# A minibinder against a Pseudoalteromonas chalcone isomerase domain protein

A phenylalanine, set beside a histidine in a loop, was the landmark of this site on a chalcone isomerase domain-containing protein from Pseudoalteromonas. The site also took in aromatic residues on nearby strands and a largely aliphatic loop.

Target sequence: MRLLLLLLTLLSLNVGATQEDCATDKLFDGKLFELEVSWGSYGVYRAVYKFCYSKQSYLYYELYEPVAIDSISETFMKYSKSAKLPTSLANKIKTQYELAVLKLNNDTVVGFHGSKWCFKPKSGLNYGQYCYWSPTYNNKQRGLDHLVELKTLVSHVFEE

Starting minibinder: DRPSYVDELDIGSLKRAIKRFEEKAEEARRSGYAPDDIKELRGAASVVVADALYILKGLELMQ

A model of the two together, with the target as the first chain:
């Protein structure tokens, strides 16, 4: 009885325990990238994907919507979601992230309406920031096809 | 044709802004137009105006 209870306690500890798990809402050490998509007038609608790769990988989603648009635009977080990722999906996202990083470029296409995507890969303690107008538009010609596929992968996690 | 590329007009944002305005109007009505609810309703109205103007500017650029 006591030995079995101790064994179950040890198993519970192992299931719940790693310090490098992607658990916090502020910053987690295993975060590989953020992807921010903004749209609407003044870009005040904003969706943020945060991907953390570790022993147990997580994907986070935050949606911001405007409270007011006047001399000082205010937004609020409408909701947030998180998903515990199966290893195979986490590895697929990590691979697509690496492909997107290899194809990073200084695309300067601009337009009106559509969306602005800011890709923020982690490099050591620093994050790069690469922003593109509507990467789905002529994505292959612009060398953005890997970034578009990365966004497709992460967005599908939270669809439905 | 166009001076710059204009993507599909963001009708979705306007629709969402109108929905939020309607929700805030109902909340204000239920409170008897309490000051905080009026402030939120004015904010929601400003978003509807901004999103409509965004569409109008897009239409002007499609010339």
């Amino acid at each position: 009885m006591r030995l079995l209870l101790l064994l179950l306690t040890l198993l519970s500890l192992n299931v719940g325990a790693t310090q490098e798990d992607c658990a916090t809402d502020k910053l987690f050490d295993g975060k590989l990238f953020e992807l921010e998509v903004s749209w609407g007038s003044y870009g005040v609608y904003r969706a943020v994907y945060k991907f953390c790769y570790s022993k147990q990988s997580y994907l986070y989603y935050e949606l911001y919507e405007p409270v007011a648009i006047d001399s000082i635009s205010e937004t609020f977080m409408k909701y947030s979601k998180s998903a515990k990722l199966p290893t195979s999906l986490a590895n697929k996202i990590k691979t697509q992230y690496e492909l997107a990083v290899l194809k990073l470029n200084n695309d300067t296409v601009v337009g009106f309406h559509g969306s602005k995507w800011c890709f923020k890969p982690k490099s050591g303690l620093n994050y790069g920031q690469y922003c593109y107008w509507s990467p789905t538009y002529n994505n292959k010609q612009r060398g953005l096809d890997h970034l578009v596929e990365l966004k497709t992968l992460v967005s599908h996690v939270f669809e439905e | 044709d166009r001076p710059s590329y204009v993507d599909e007009l963001d009708i979705g944002s306007l629709k969402r802004a109108i929905k939020r305005f309607e929700e805030k109007a109902e909340e204000a009505r239920r409170s008897g137009y309490a000051p905080d609810d009026i402030k939120e309703l004015r904010g929601a109205a400003s978003v509807v105006v901004a999103d409509a103007l965004y569409i109008l500017k897009g239409l002007e650029l499609m010339q």

The structures were computed, and each binding outcome was a prediction from a modeled interface, not a measurement.

The binder met the target with an N-terminal loop and two helices. Its loop and the far end of helix 2 lay against target F112 and H113, helix 1 crossed W39 and Y45, and the earlier part of helix 2 rested on the loop from P66 to I69. Each trial altered the incumbent, the best design up to that point, and was judged against it.

## The contacts around G40 and H113

Trial 1 combined D10R in helix 1 with Y54R in helix 2. Binder D10 had hydrogen-bonded to the backbone of target G40 and, through its own backbone, to H113. Y54 had rested against target G40, S41, F112 and H113, also hydrogen-bonding to the last. The variant was predicted to bind far worse, and it could not be placed reliably. Two long cations probably suited this closely fitted patch poorly, though their effects could not be separated.

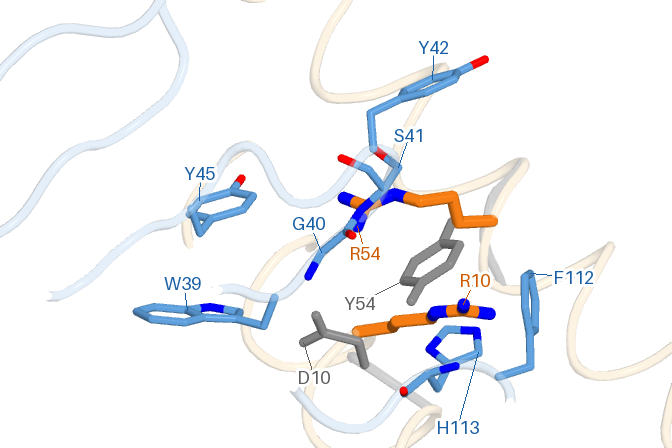
D10R and Y54R laid onto the earlier pose, with old side chains gray, new ones orange, and target residues including G40, F112 and H113 blue. Dashes in these pictures mark polar contacts in a single prediction; the text goes by what most predictions agree on, which may be fewer bonds.

## The loop from P66 to I69

In trial 2, R20F replaced a helix 1 arginine that had leaned on target V67 and hydrogen-bonded to its backbone. Predicted binding was sharply reduced, and no dependable pose emerged. A phenyl ring cannot donate a hydrogen bond, and it may also have lacked the flexibility to fit here.

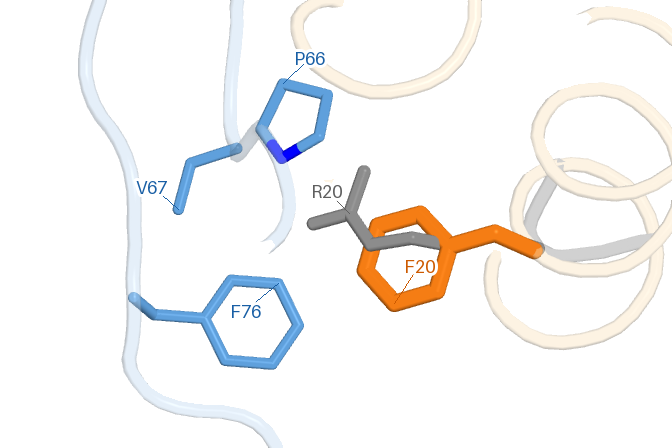
R20F overlaid on the earlier pose beside target P66, V67 and F76.

Trial 3 made A44Y and V47I in helix 2, where A44 had only grazed target V67 and V47 had sat against P66, A68 and I69. Predicted binding was essentially unchanged. Y44 reached V67 and A68, I47 added V67, and new contacts elsewhere included a salt bridge from binder R20 to target E65. However, R20 lost its hydrogen bond to V67, and binder S46 and A50 lost contacts with I69. The gains and losses seemed to cancel, and neither change was kept.

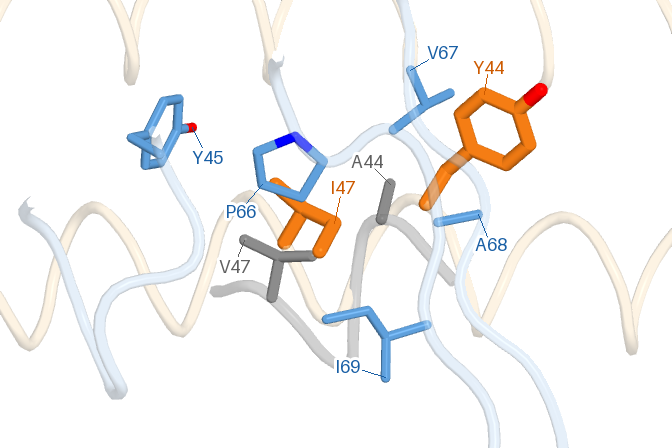
A44Y and V47I against target residues P66 to I69.

## Helix 2 beside F112 and H113

Trial 4 paired Y54N with G58I. The tyrosine had spanned the target's G40 and H113 loops, while G58, a turn further along, had just brushed F112 and H113. This design was predicted to bind worse, and its placement was uncertain. Asparagine probably could not cover the ring's surface, and isoleucine may have crowded the loop.

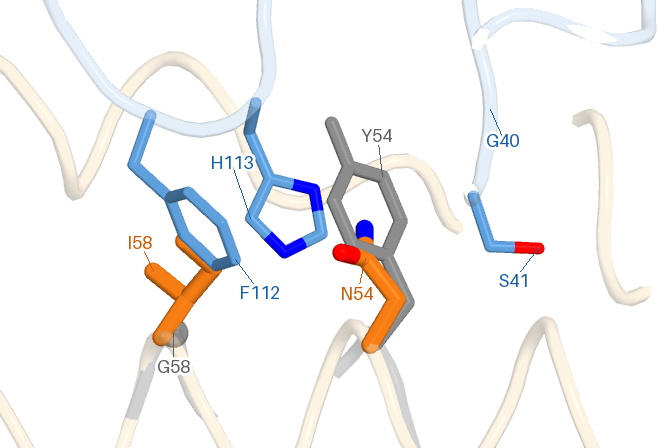
Y54N and G58I laid onto the earlier pose near target G40, S41, F112 and H113.

## The V67 edge and the binder's N-terminal loop

Trial 5 tested A44V alone, at the alanine that had skimmed target V67. The variant was predicted to bind about as well as the incumbent, which stayed. Valine made only glancing contact with V67 and A68, and binder R20 lost its hydrogen bond to V67. Position 44 appeared to be a tolerant rim site.

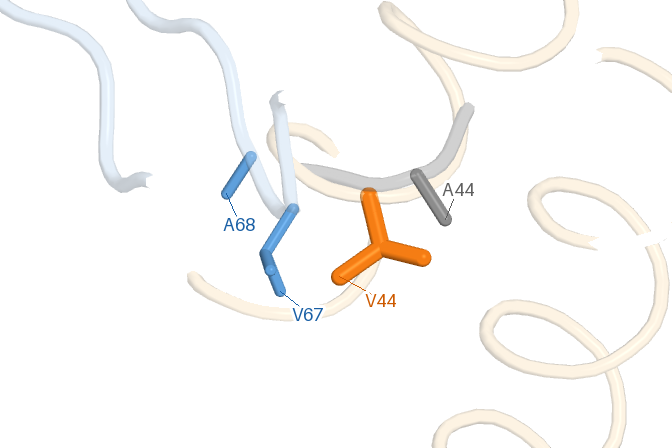
A44V next to target V67 and A68.

In trial 6, G43I replaced the neighboring glycine, which had lightly touched target V67 and A68. Predicted binding was greatly reduced, with no convincing pose. Helix 2 likely passed too close to the target loop here to accommodate a bulky, beta-branched side chain.

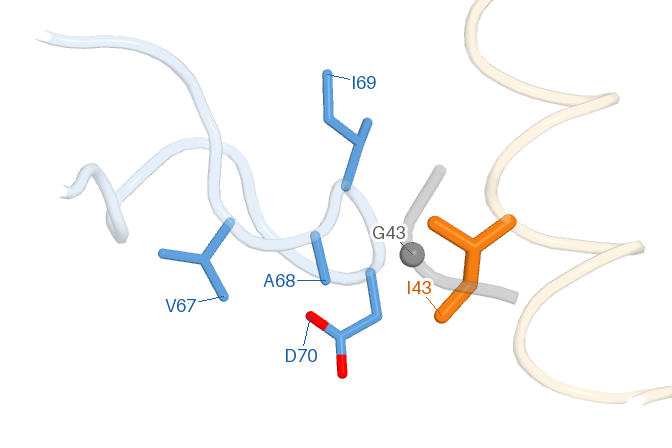
G43I beside target V67, A68, I69 and D70.

Trial 7 joined A44V, at the V67 edge, to V6N in the binder's loop, where valine had lain against target F112. The pair was predicted to bind worse. N6 found no lasting partner, V44 still only grazed V67, and binder D7 lost contacts with target G114 and S134. Since A44V alone had been neutral, the likely cause was V6N, which took a hydrophobic neighbor away from F112.

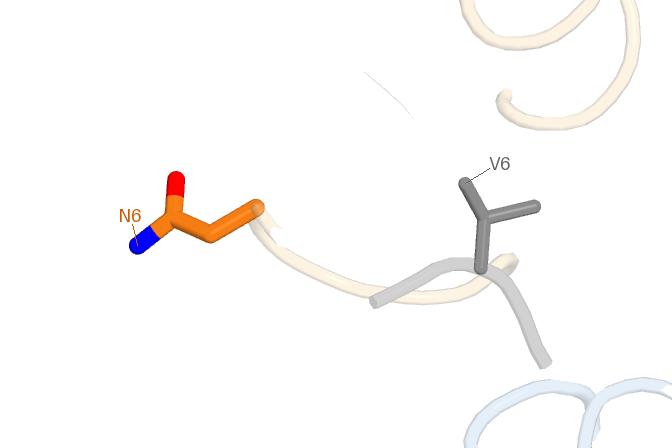
V6N, with the old binder laid onto the new pose and no target residue close enough to draw.

## Around W39 and Y45

Trial 8 brought together S13K in helix 1 and D51L in helix 2. S13 had hydrogen-bonded to target W39 and nestled against Y45, to which both its backbone and binder D51 were hydrogen-bonded. Predicted binding was much reduced, and the binder found no reliable position. Lysine was plausibly a poor fit beside these rings, and leucine could not accept a hydrogen bond from the tyrosine.

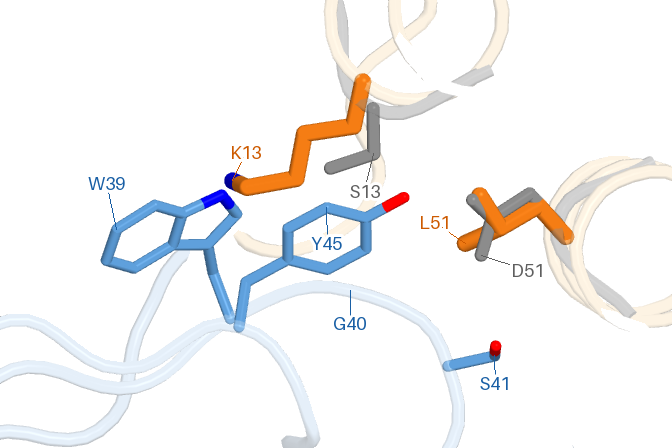
S13K and D51L overlaid on the earlier pose with target W39, G40, S41 and Y45.

Trial 9 made L9H and G43D. L9, in helix 1, had rested on target H113, and G43 had skimmed V67 and A68. Predicted binding stayed about the same, and the incumbent was retained. In a shifted pose, H9 lay against target W39 and hydrogen-bonded to K151, while D43 met A68, so position 43 could evidently take some side chains. Binder Y5 lost its hold on target F112 and Y137, perhaps offsetting the gains.

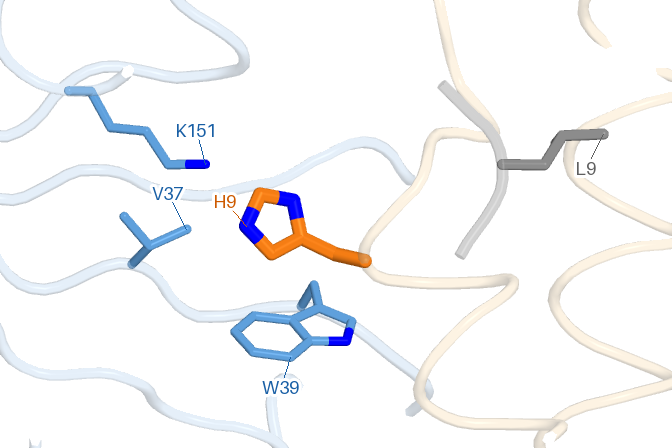
L9H near target V37, W39 and K151, with the old binder laid onto the new pose.

In trial 10, S13L and Y54L replaced the serine at target W39 and Y45 and the tyrosine between the G40 and H113 loops. The design was predicted to bind far worse and had no trustworthy pose. Hydrophobicity alone apparently could not stand in for the shape and polar groups of one or both residues.

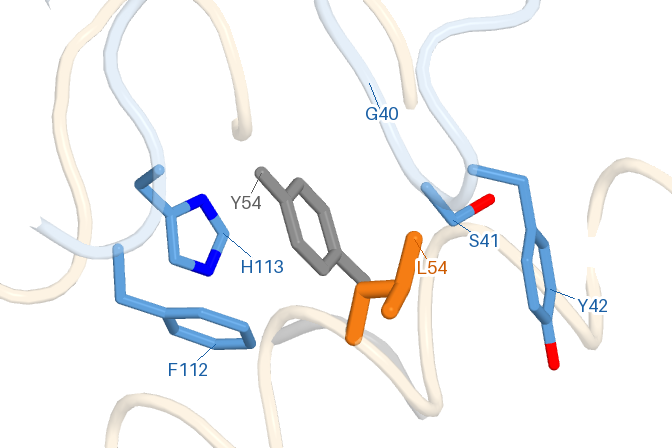
Y54L laid onto the earlier pose near target G40, S41, F112 and H113.

## From H113 across to Y45

Trial 11 reversed a charge in helix 2 with K57D, at a lysine that had lain against target F112. Predicted binding was improved, and this variant became the incumbent. D57 touched target H113 and hydrogen-bonded to it, suggesting that a short carboxylate was a good partner for the imidazole. Other contacts also differed in models of this incumbent, with binder R2 and P3 now engaging F112.

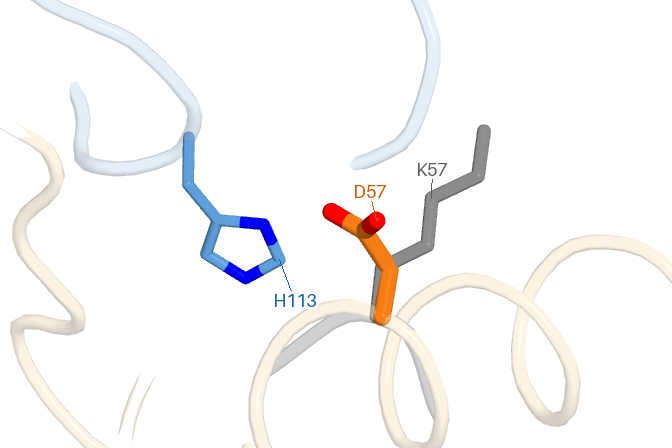
K57D beside target H113, with the old binder laid onto the new pose.

Trial 12 added S13Y and G58I to the K57D design, in which S13 had sat against target Y45 and G58 had grazed H113. The result was predicted to bind worse. Y13 contacted both W39 and Y45, but I58 had no consistent partner and binder D7 lost its contact with target G114. Extra bulk at either position may have disturbed the fit.

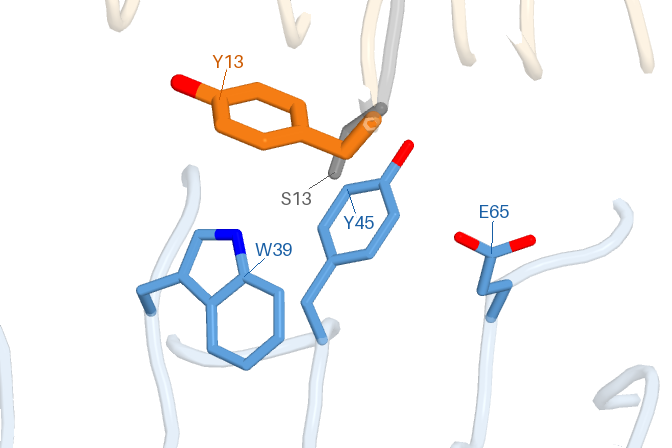
S13Y among target W39, Y45 and E65.

## Along helix 1

Trial 13 applied L9H alone, at a leucine that made no persistent target contact in this incumbent. Predicted binding was strongly reduced. H9 again met target W39 and K151, but binder R2 and P3 lost contacts with G111 and F112, even as Y5 settled against F112. The histidine's gains may have come at the expense of the N-terminal loop.

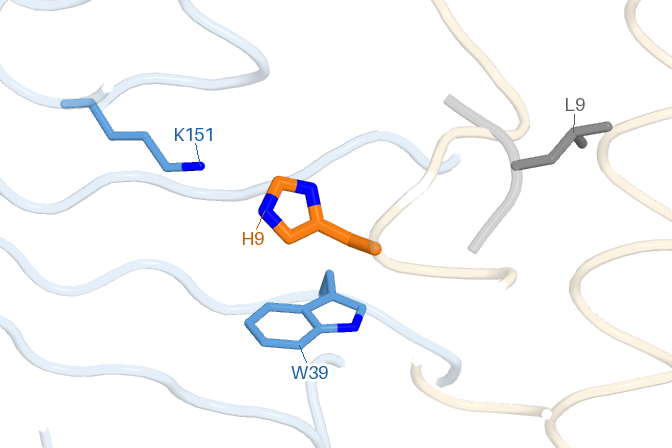
L9H with target W39 and K151, the old binder superimposed on the new pose.

Trial 14 combined R20K with A50T in helix 2. R20 had formed a salt bridge with target E65 and leaned on M77, while A50 had touched I69. The variant was predicted to bind far worse. K20 merely brushed target P66 and F76, T50 contacted Y42 and I69, and the pose shifted, costing binder R2 and P3 their F112 contacts. Together with R20F, this suggested a need for arginine's reach and guanidinium group, although A50T may have contributed.

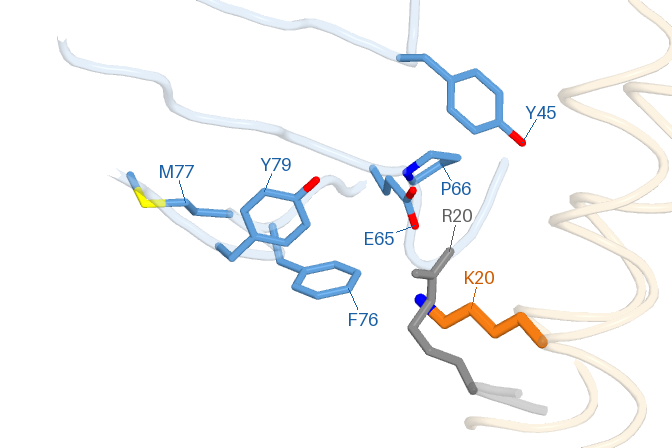
R20K with nearby target residues including E65, P66, F76 and M77.

Trial 15 made L9H and D10N, where L9 had lacked a steady partner and D10 had hydrogen-bonded to target W39. This design was predicted to bind better and became the incumbent, carrying both changes along with K57D. H9 settled against target V37, W39 and W117, hydrogen-bonding to K151 and, through its backbone, to W39. N10 hydrogen-bonded to the backbone of target G114, a bond that binder Y54 gave up, and binder E8 gained a salt bridge with K151. Only D10N distinguished this variant from trial 13, so the neutral amide probably let helix 1 sit where the histidine was useful. D10N was never tried alone.

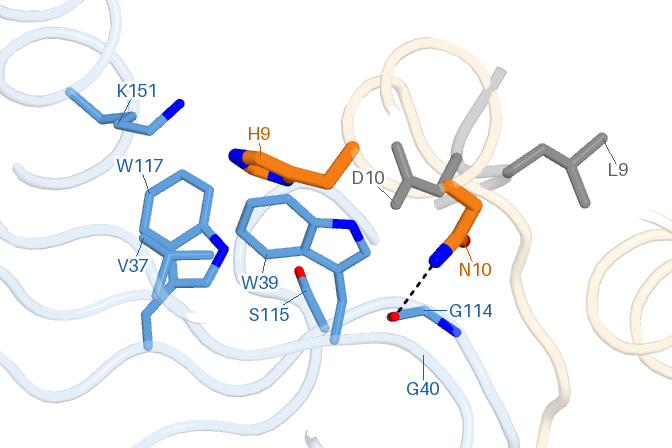
L9H and D10N near target V37, W39, G114, W117 and K151, with the old binder laid onto the new pose.

## The far ends of the helices

Trial 16 paired E23R in helix 1 with G58A in helix 2. E23 had made no lasting target contact, and G58 had only skimmed target H113. Predicted binding was improved, and both changes were kept. A58 rested on H113 as binder D57 lost its packing there, while R23 still had no steady partner. Binder Y5 gained contacts with target G114 and T136, and R20 hydrogen-bonded to the V67 backbone. A methyl group may have filled a gap too small for isoleucine while favoring the helix, but an indirect effect of E23R could not be excluded.

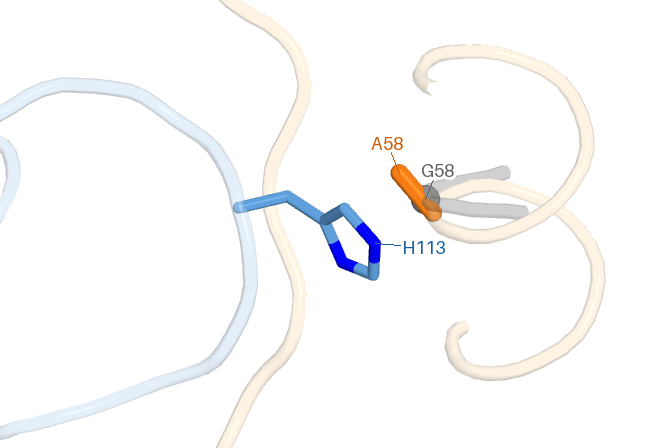
G58A beside target H113.

## The interface as a whole

The best design came from trial 16 and carried L9H, D10N, E23R, K57D and G58A. It was predicted to bind far better than the start, with a confidently modeled interface.

Final sequence: DRPSYVDEHNIGSLKRAIKRFERKAEEARRSGYAPDDIKELRGAASVVVADALYILDALELMQ

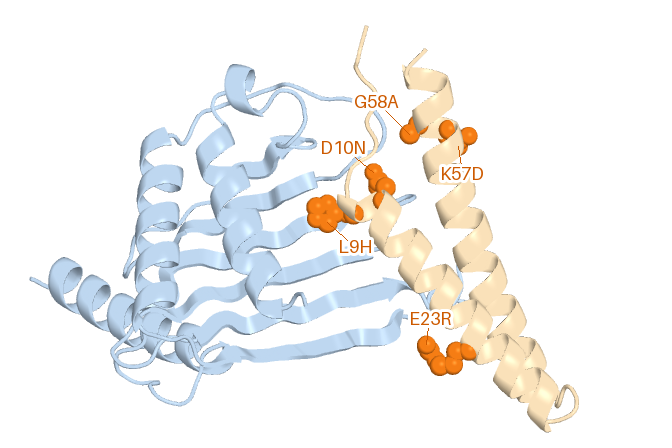
The final complex, with the target pale blue, the binder pale orange and side chains that differ from the start as orange spheres.

The predictions favored a binder that held the target's F112 loop from both sides. On one side, binder P3 and Y5 made backbone hydrogen bonds to the loop and lay against target W133 and Y137. On the other, aromatic Y54 and small A58 met H113, while hydrophobic L61 covered F112. Aspartate was preferred to lysine at binder position 57, although its direct contacts did not persist in the final model.

Along helix 1, the models favored histidine at 9 when accompanied by asparagine at 10, a small polar serine at 13 against target W39 and Y45, and arginines at 16 and 20 facing E65 and V67. In helix 2, D51 supplied a hydrogen bond to target Y45, S46 bonded to the backbone of I69, and compact V47 and A50 sat against that residue.

The single changes to avoid, by these predictions, were phenylalanine at binder position 20, isoleucine at 43, and histidine at 9 added alone to the K57D design. Asparagine at 6 was probably harmful in the starting pose. Replacing S13 or Y54, or placing isoleucine at 58, always accompanied reduced predicted binding, but these were tested only in pairs, so their individual costs remained uncertain.